# Side-chain replacements in an antibody Fv directed at Arabidopsis TCHQD

The antibody Fv covered a largely helical surface of the glutathione S-transferase TCHQD from Arabidopsis thaliana. This surface was rich in arginine and lysine, with exposed glutamates and a small nonpolar patch.

Target sequence: MQLYHHPYSIDSQRVRLALEEKGIDYTSYHVNPITGKHMDPSFFRMNPNAKLPVFRNGSHIILDTIEIIEYLERIAEVSSGIEDATFNREVVEWMRKIREWESKLFTLAHIPDNRRLYVSKFLRMVVIARMAESPDLASAYHRKLREAYDTEDKLKDPGALRRSKDHLLRLLDEVETKLEGTTYLAGNEFSMADVMLIPVLARLSLLDLEEEYISSRKNLAEYWALVRRRPSYKKVIGRYFNGWRKYATLVKTWMFVRVRSLLRKY

Starting design: VH: EVQLVESGGGVVQPGRSLRLSCSASGFTFSSYWMSWVRQAPGKGLEWVAYISSSGSYTYYPDSVKGRFTISRDNSKNTLFLQMDSLRPEDTGVYFCARDLGSYYDAFDIWGQGTPVTVSS VL: DIQMTQSPSSLSASVGDRVTITCRASQDIDNYLTWYQQTPGKAPKLLIYDASYLQSGVPSRFSGSGSGTDYTFTISSLQPEDIATYYCQQYYDYPLTFGQGTKLQIT

Folding the sequences together gives this model.
Amino acid sequence: MQLYHHPYSIDSQRVRLALEEKGIDYTSYHVNPITGKHMDPSFFRMNPNAKLPVFRNGSHIILDTIEIIEYLERIAEVSSGIEDATFNREVVEWMRKIREWESKLFTLAHIPDNRRLYVSKFLRMVVIARMAESPDLASAYHRKLREAYDTEDKLKDPGALRRSKDHLLRLLDEVETKLEGTTYLAGNEFSMADVMLIPVLARLSLLDLEEEYISSRKNLAEYWALVRRRPSYKKVIGRYFNGWRKYATLVKTWMFVRVRSLLRKY
Amino acid sequence: EVQLVESGGGVVQPGRSLRLSCSASGFTFSSYWMSWVRQAPGKGLEWVAYISSSGSYTYYPDSVKGRFTISRDNSKNTLFLQMDSLRPEDTGVYFCARDLGSYYDAFDIWGQGTPVTVSS
Amino acid sequence: DIQMTQSPSSLSASVGDRVTITCRASQDIDNYLTWYQQTPGKAPKLLIYDASYLQSGVPSRFSGSGSGTDYTFTISSLQPEDIATYYCQQYYDYPLTFGQGTKLQIT
Repeated sequence: MQLYHHPYSIDSQRVRLALEEKGIDYTSYHVNPITGKHMDPSFFRMNPNAKLPVFRNGSHIILDTIEIIEYLERIAEVSSGIEDATFNREVVEWMRKIREWESKLFTLAHIPDNRRLYVSKFLRMVVIARMAESPDLASAYHRKLREAYDTEDKLKDPGALRRSKDHLLRLLDEVETKLEGTTYLAGNEFSMADVMLIPVLARLSLLDLEEEYISSRKNLAEYWALVRRRPSYKKVIGRYFNGWRKYATLVKTWMFVRVRSLLRKY
Repeated sequence: EVQLVESGGGVVQPGRSLRLSCSASGFTFSSYWMSWVRQAPGKGLEWVAYISSSGSYTYYPDSVKGRFTISRDNSKNTLFLQMDSLRPEDTGVYFCARDLGSYYDAFDIWGQGTPVTVSS
Repeated sequence: DIQMTQSPSSLSASVGDRVTITCRASQDIDNYLTWYQQTPGKAPKLLIYDASYLQSGVPSRFSGSGSGTDYTFTISSLQPEDIATYYCQQYYDYPLTFGQGTKLQIT
């Protein structure tokens, strides 16, 4: 089993947490979307939407996070002969509810405009270069270029940004209420509902928003402390949110983007 | 000054019970997770239990699970360890310890320890 | 359970010497490791957390490094007050486990 992902991608973290919690061995391939590596022609041919993660088991390729998790549930059931009672209707309902919150717009709105625009310009230049290098993929690259401009337009819409924030607040309030009665989101045992939620909380931590969104909610704050004690969290998220690794990753990525821009070698 | 002070240790026969207390001062006790750690005579350290800041979550290693109960009273800034069905191998010095913060399971503040001896 | 093995079990050194203690985990613990100092008859004192970060108020002669399964604790210039037993502890997975300790003495 193979996973193409990036350690700071929410959906990549969701799939990796599921794999680790189920004890499923996989081969990890890092693809950094800020450097434009997901737009390299070889990867783009395999995944023309240039989205992460990409899960592969033999000839079977799955791109959707919830479909990947459902596939992993079926594999675990077949190999053990035992249905996992913690994967039920309530869990699936929580998974869909949590996925509905659009994290990309929220994340980009919290990045300084000068950094975001610099990276956005770099990525657009990478796409233009790839269109020139691979004419057979030009239509697909053009769609990606248009998506980049559409995202920039959404970032100028205060209503869209407010709706994303209000959605998150309602989601976290619902989670806070649920955690009053249970240890984990969908009951007293850890489930795939928690796997979907934990990367949302980790994103808030990465953006220095714990105080505003997590610490203000007593049950959620204790839940956040509890789930960070899990080995799956530490391996998938904690390892990369450590101060030195986070700082080193930012510096390495930023230096790559700056050097390539200055040399005009996209 | 941040302090943790244990009490309630003593000498007891196997199968008996003891209740340890840990009094906290100099910090907001209700904001911190807490643990008990023990040290057998001439031996290393062994983690015994943790409790969350509100008391809602507790956890124990197999060596004490079902026999020991960790609890806290945040209104009195006090941590407790109820030790039932004591065995000779439970002999040691028992420390209460404060979690470094919400990010680490490291113990930044320790009490002086209270001795517990289980012998016939 | 994750087993933590310290080397050496005991060590003698002179004031001013560089002292190195190693700690090996039975599996990758991804820098989820602390170092404690315990002077005779006293409680442990936190020195280093997350494998390499010095706790506030700890002298700069103490340091930690390593990754994966292998970690190192170093005293750059041994002082008389450093006589103690040193313990590593992993906090990657429960139960939390400690190394067996390294007793440090001054010759």

All structures and changes in binding described here came from computation, not from measurement. Binder residues are marked HC (heavy chain) or LC (light chain) and numbered sequentially along each chain.

In the starting model, HC Trp33 lay against target Ala225, Leu226 and Arg229, while HC Ser52, Ser53 and Ser54 hydrogen-bonded to target Glu222. HC Asp99 and Asp105 formed salt bridges with target Arg229, and the light chain met target Pro231, Lys234, Arg239 and Arg245. Each design was built on the running best and compared with it.

## CDR-H3 and the edge of CDR-L1

Design 1 combined HC L100T with LC N31D, replacing two residues that had no steady contact with the target. It was predicted to bind about as well as the starting design and was set aside. HC Thr100 made no lasting contact, LC Asp31 only grazed target Trp244, and HC Tyr103 gained a hydrogen bond to target Ser205. The new side chains probably engaged too little of the target to matter.

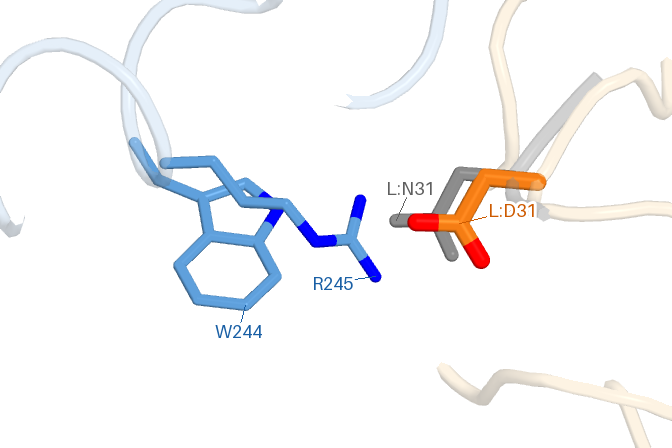
LC N31D is shown near target Trp244 and Arg245, with the old side chain in gray, the new one in orange and target residues in blue. Here and below, any dashes link polar atoms that lie close in one sampled model; the description keeps to bonds found in a majority of the models.

Design 2 made the single replacement HC L100R, at the same noncontacting leucine. This was predicted to stabilize the complex slightly, and the design became the running best. The arginine found no steady partner on the target either, so the contacts did not explain the gain.

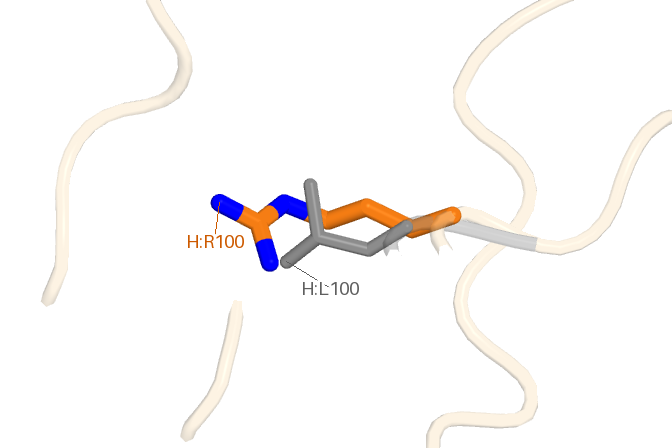
HC L100R is shown, with no target residue close enough to be drawn.

Design 3 paired HC R100E with HC S102T. The arginine had no target partner, whereas the serine's backbone hydrogen-bonded to target Arg229. Predicted binding was essentially unchanged, and the pair was not kept. HC Glu100 stayed out of contact, and the backbone of HC Thr102 bonded to target Arg228 instead. HC Asp105 and LC Tyr32 gained polar contacts with target Lys234, apparently a rearrangement without net benefit.

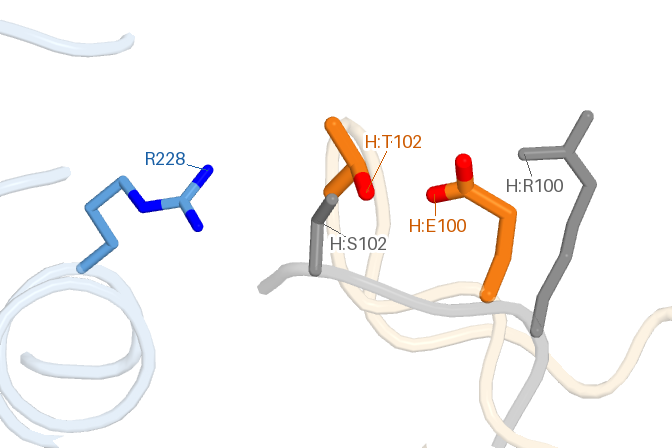
HC S102T and HC R100E are shown with target Arg228.

## CDR-H2 and target Glu222

Design 4 introduced HC S54D alongside HC R100E. The arginine lay off the target, but the serine hydrogen-bonded to target Glu222 through both backbone and side chain. The design was predicted to bind far worse and was discarded.

HC Asp54 rested against target Lys218 and Glu222, bringing two negative charges together. HC Ser52 lost its packing against that glutamate, and HC Ser53 lost its backbone hydrogen bond to it. Because HC Glu100 made no contact and had been tolerated in design 3, the likelier cause was the exchange of a hydrogen-bond donor for a repelling carboxylate at HC position 54.

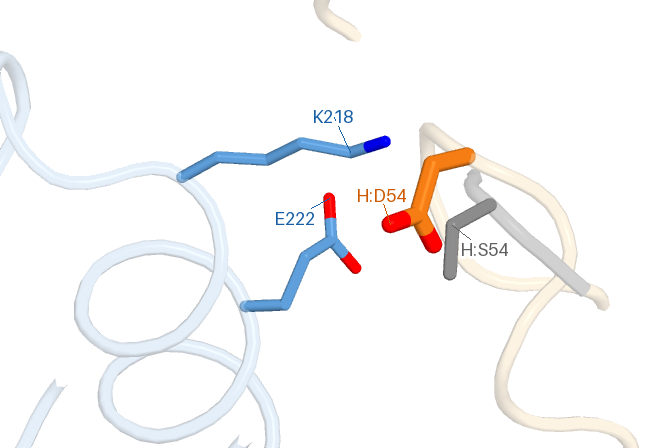
HC S54D is shown beside target Lys218 and Glu222.

## Around target Arg228 and Arg229

Design 5 joined HC R100E, at the noncontacting position, to HC D105E. In the running best, the aspartate formed a salt bridge with target Arg229. The replacements were predicted neither to stabilize nor to destabilize the complex appreciably, and were dropped. HC Glu105 packed against target Arg229 and bridged to both it and target Lys234. HC Tyr103 and LC Tyr32 gained hydrogen bonds, while LC Tyr92 lost one. Either acid seemed to suit this basic site.

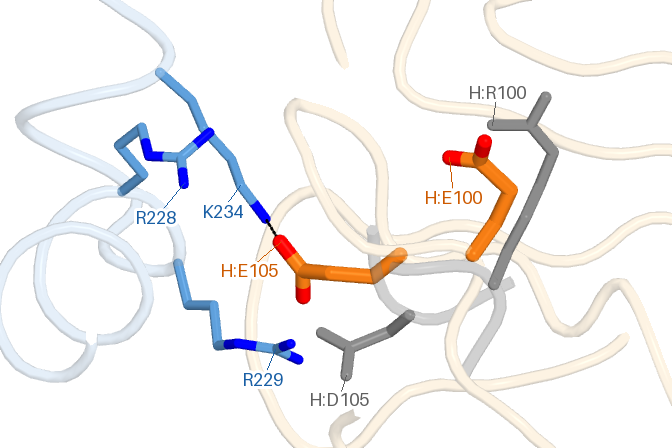
HC D105E and HC R100E are shown with target Arg228, Arg229 and Lys234.

In design 6, HC R100E and HC G101S replaced adjacent residues, neither in steady contact with the target. Predicted binding stayed level, leaving design 2 as the running best. HC Ser101 merely brushed target Arg229, probably too lightly to contribute.

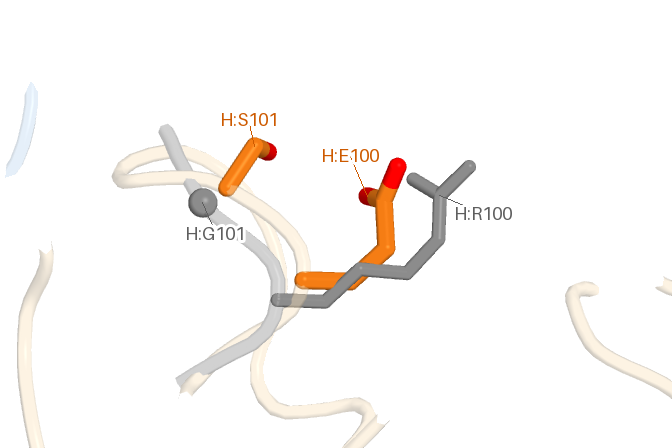
HC G101S and HC R100E are shown, with no target residue near enough to be drawn.

Design 7 carried HC S30D, S35N and R100E, all at positions without a target partner. It was predicted to bind much like the running best and was not retained. The new residues also stayed off the target. HC Ser102 gained contacts with target Ala225 and Arg228, and HC Tyr103 with target Ser205, but LC Tyr92 and Tyr94 lost packing on target Lys234 and Arg229, respectively. These shifts may have cancelled.

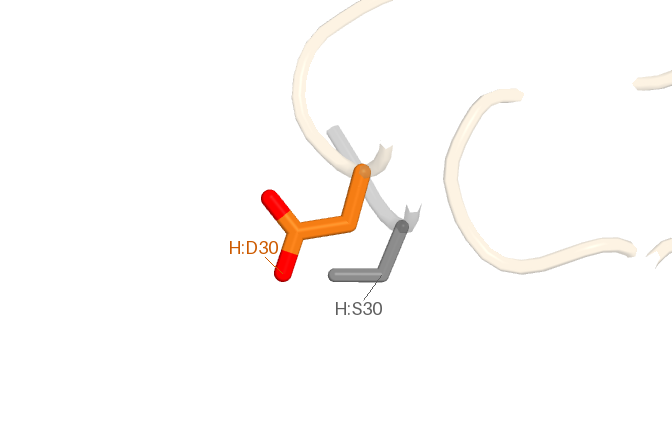
HC S30D is shown, with no target residue within drawing range.

Design 8 combined HC S35N and R100E with LC T34N, again replacing residues that made no steady target contact. It was predicted to bind slightly better, and all three replacements were carried forward. None engaged the target directly, but the backbone of HC Ser102 bonded to target Arg228, and HC Tyr103 bonded to target Ser205 and Glu210. An indirect adjustment of CDR-H3 was therefore plausible. This design differed from design 7 at both HC position 30 and LC position 34, so no single replacement could be credited.

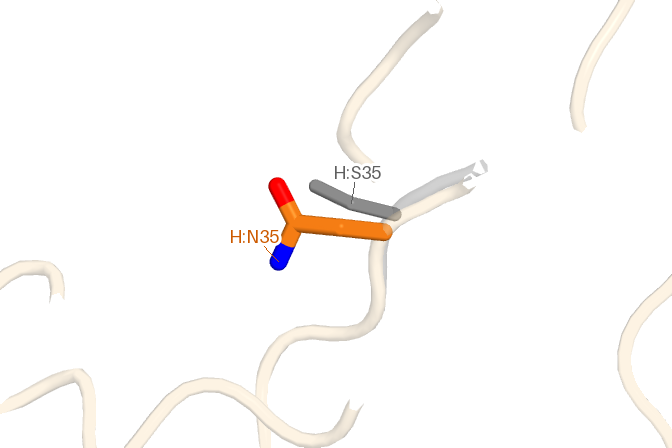
HC S35N is shown, with no target residue close enough to appear.

Design 9 comprised HC S56T, P61A and D99E. The serine lightly touched target Glu222, the framework proline had no target contact, and the aspartate formed a salt bridge with target Arg229. Together the replacements were predicted to stabilize the complex, and this became the running best.

HC Thr56 still only grazed target Glu222, HC Ala61 made no contact, and HC Glu99 kept the salt bridge. HC Tyr57 gained a hydrogen bond to the backbone of target Thr183, while HC Asp105 lost packing on target Arg229. The longer acid may have met the arginine more comfortably, although its effect was not isolated.

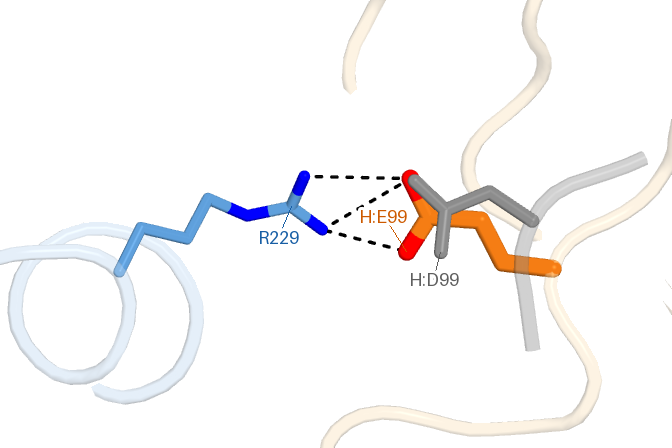
HC D99E is shown with target Arg229.

Design 10 applied HC G101N to a glycine that lacked a steady target contact. No appreciable change in binding was predicted, and the glycine was kept. The asparagine found no partner, which probably explained its neutrality.

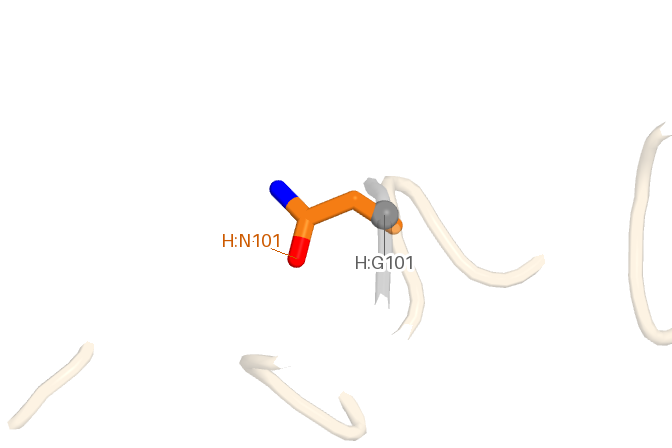
HC G101N is shown, with no target residue near enough to appear.

Design 11 placed an acid at that same noncontacting glycine through HC G101D. The complex was predicted to be about as stable as before, and the running best stood. The aspartate formed no steady contact, suggesting that negative charge alone offered little here, even against a basic surface.

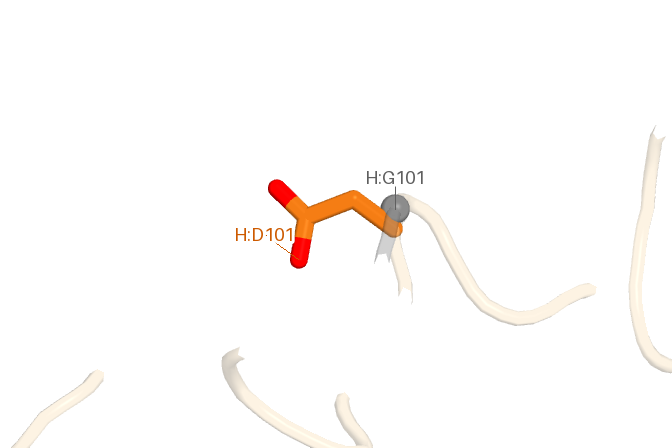
HC G101D is shown, with no target residue in drawing range.

Design 12 shortened another residue without target contact, through HC I109V. In the prediction it probably bound worse, and the isoleucine was retained. The valine also stayed off the target, but HC Asp105 lost its salt bridge to target Lys234, while LC Asp50 gained a hydrogen bond to target Asn242. Removing a methyl group may have loosened support at the base of CDR-H3.

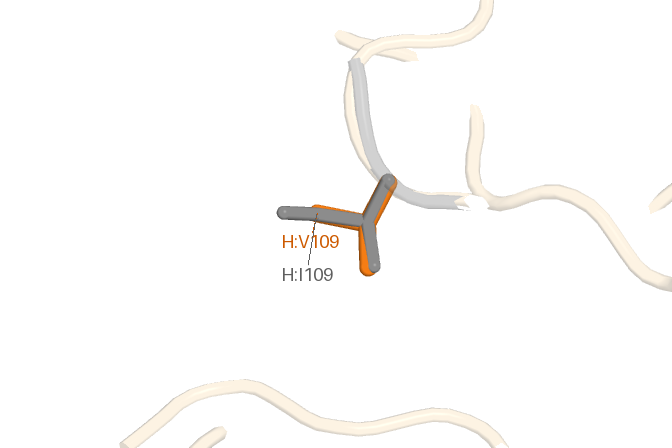
HC I109V is shown, with no target residue close enough to be drawn.

Design 13 coupled HC S31D with the reversion HC E99D. The serine had no steady partner, and the glutamate bridged to target Arg229. The pair was predicted to destabilize the complex and was rejected.

HC Asp31 made no contact, and HC Asp99 preserved the bridge. However, HC Tyr50 no longer lay against target Arg229, and LC Tyr32 lost its bond to the backbone of target Lys234, although HC Gly101 and Asp105 gained contacts. Read with design 9, this suggested a preference for glutamate at HC position 99, but HC S31D could have contributed.

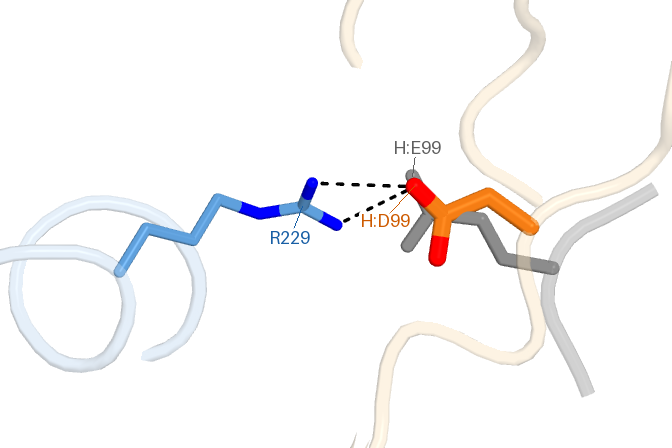
HC E99D is shown beside target Arg229.

## CDR-L1 and target Lys234 to Arg245

Design 14 made the replacement LC Y32D. The tyrosine hydrogen-bonded to the backbone of target Lys234, Gly238 and Arg239, and nestled against target Lys234, Gly238, Asn242 and Arg245. The design was predicted to bind worse, so the tyrosine stayed. LC Asp32 made only a salt bridge to target Lys234, and HC Asp105 lost its own bridge to that lysine. Even with a new pairing between LC Asp28 and target Arg239, charge attraction apparently could not replace the ring's packing and hydrogen bonds.

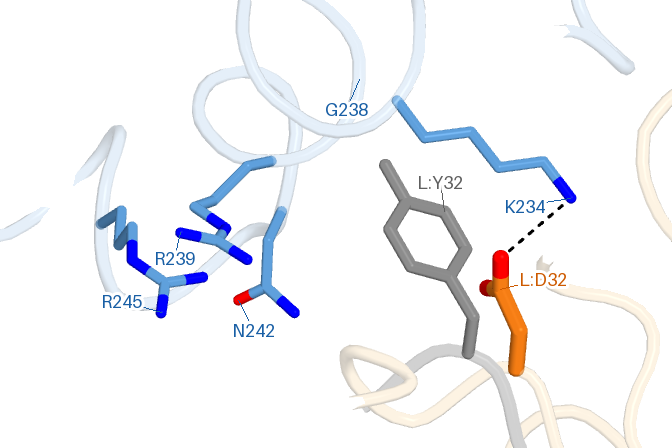
LC Y32D is shown with target Lys234, Gly238, Arg239, Asn242 and Arg245.

## The interface as a whole

Design 9 was the best overall. It carried HC S35N, S56T, P61A, D99E and L100E, together with LC T34N. It was predicted to bind far better than the starting design, and its interface was modelled with confidence.

Final design: VH: EVQLVESGGGVVQPGRSLRLSCSASGFTFSSYWMNWVRQAPGKGLEWVAYISSSGTYTYYADSVKGRFTISRDNSKNTLFLQMDSLRPEDTGVYFCAREEGSYYDAFDIWGQGTPVTVSS VL: DIQMTQSPSSLSASVGDRVTITCRASQDIDNYLNWYQQTPGKAPKLLIYDASYLQSGVPSRFSGSGSGTDYTFTISSLQPEDIATYYCQQYYDYPLTFGQGTKLQIT

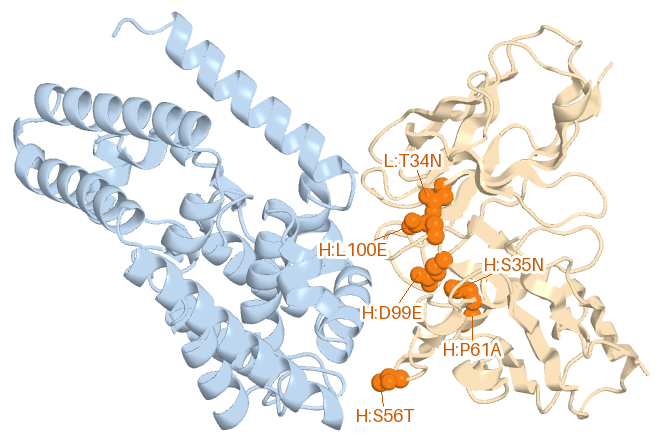
The final complex is shown with the target in pale blue, the binder in pale orange and the side chains that differ from the start as orange spheres.

The predictions favored small, neutral hydrogen-bond donors at HC positions 52 to 54, facing target Glu222. They favored acids that directly reached target Arg229 and Lys234, probably glutamate at HC position 99 and either acid at HC position 105. At LC position 32, tyrosine was preferred to aspartate.

Other contacts in the final model were never varied. HC Trp33 and Tyr57 covered the patch around target Leu226, HC Tyr103 lay along target Arg228, and LC Tyr92 and Tyr94 met target Lys234 and Arg229, respectively. LC Asp30 and Asp50 both paired with target Arg245.

The predictions argued against placing an acid beside target Glu222, trading a well-packed aromatic ring for a salt bridge and, less certainly, shortening HC Ile109. Acids added without a target partner brought no evident benefit of their own.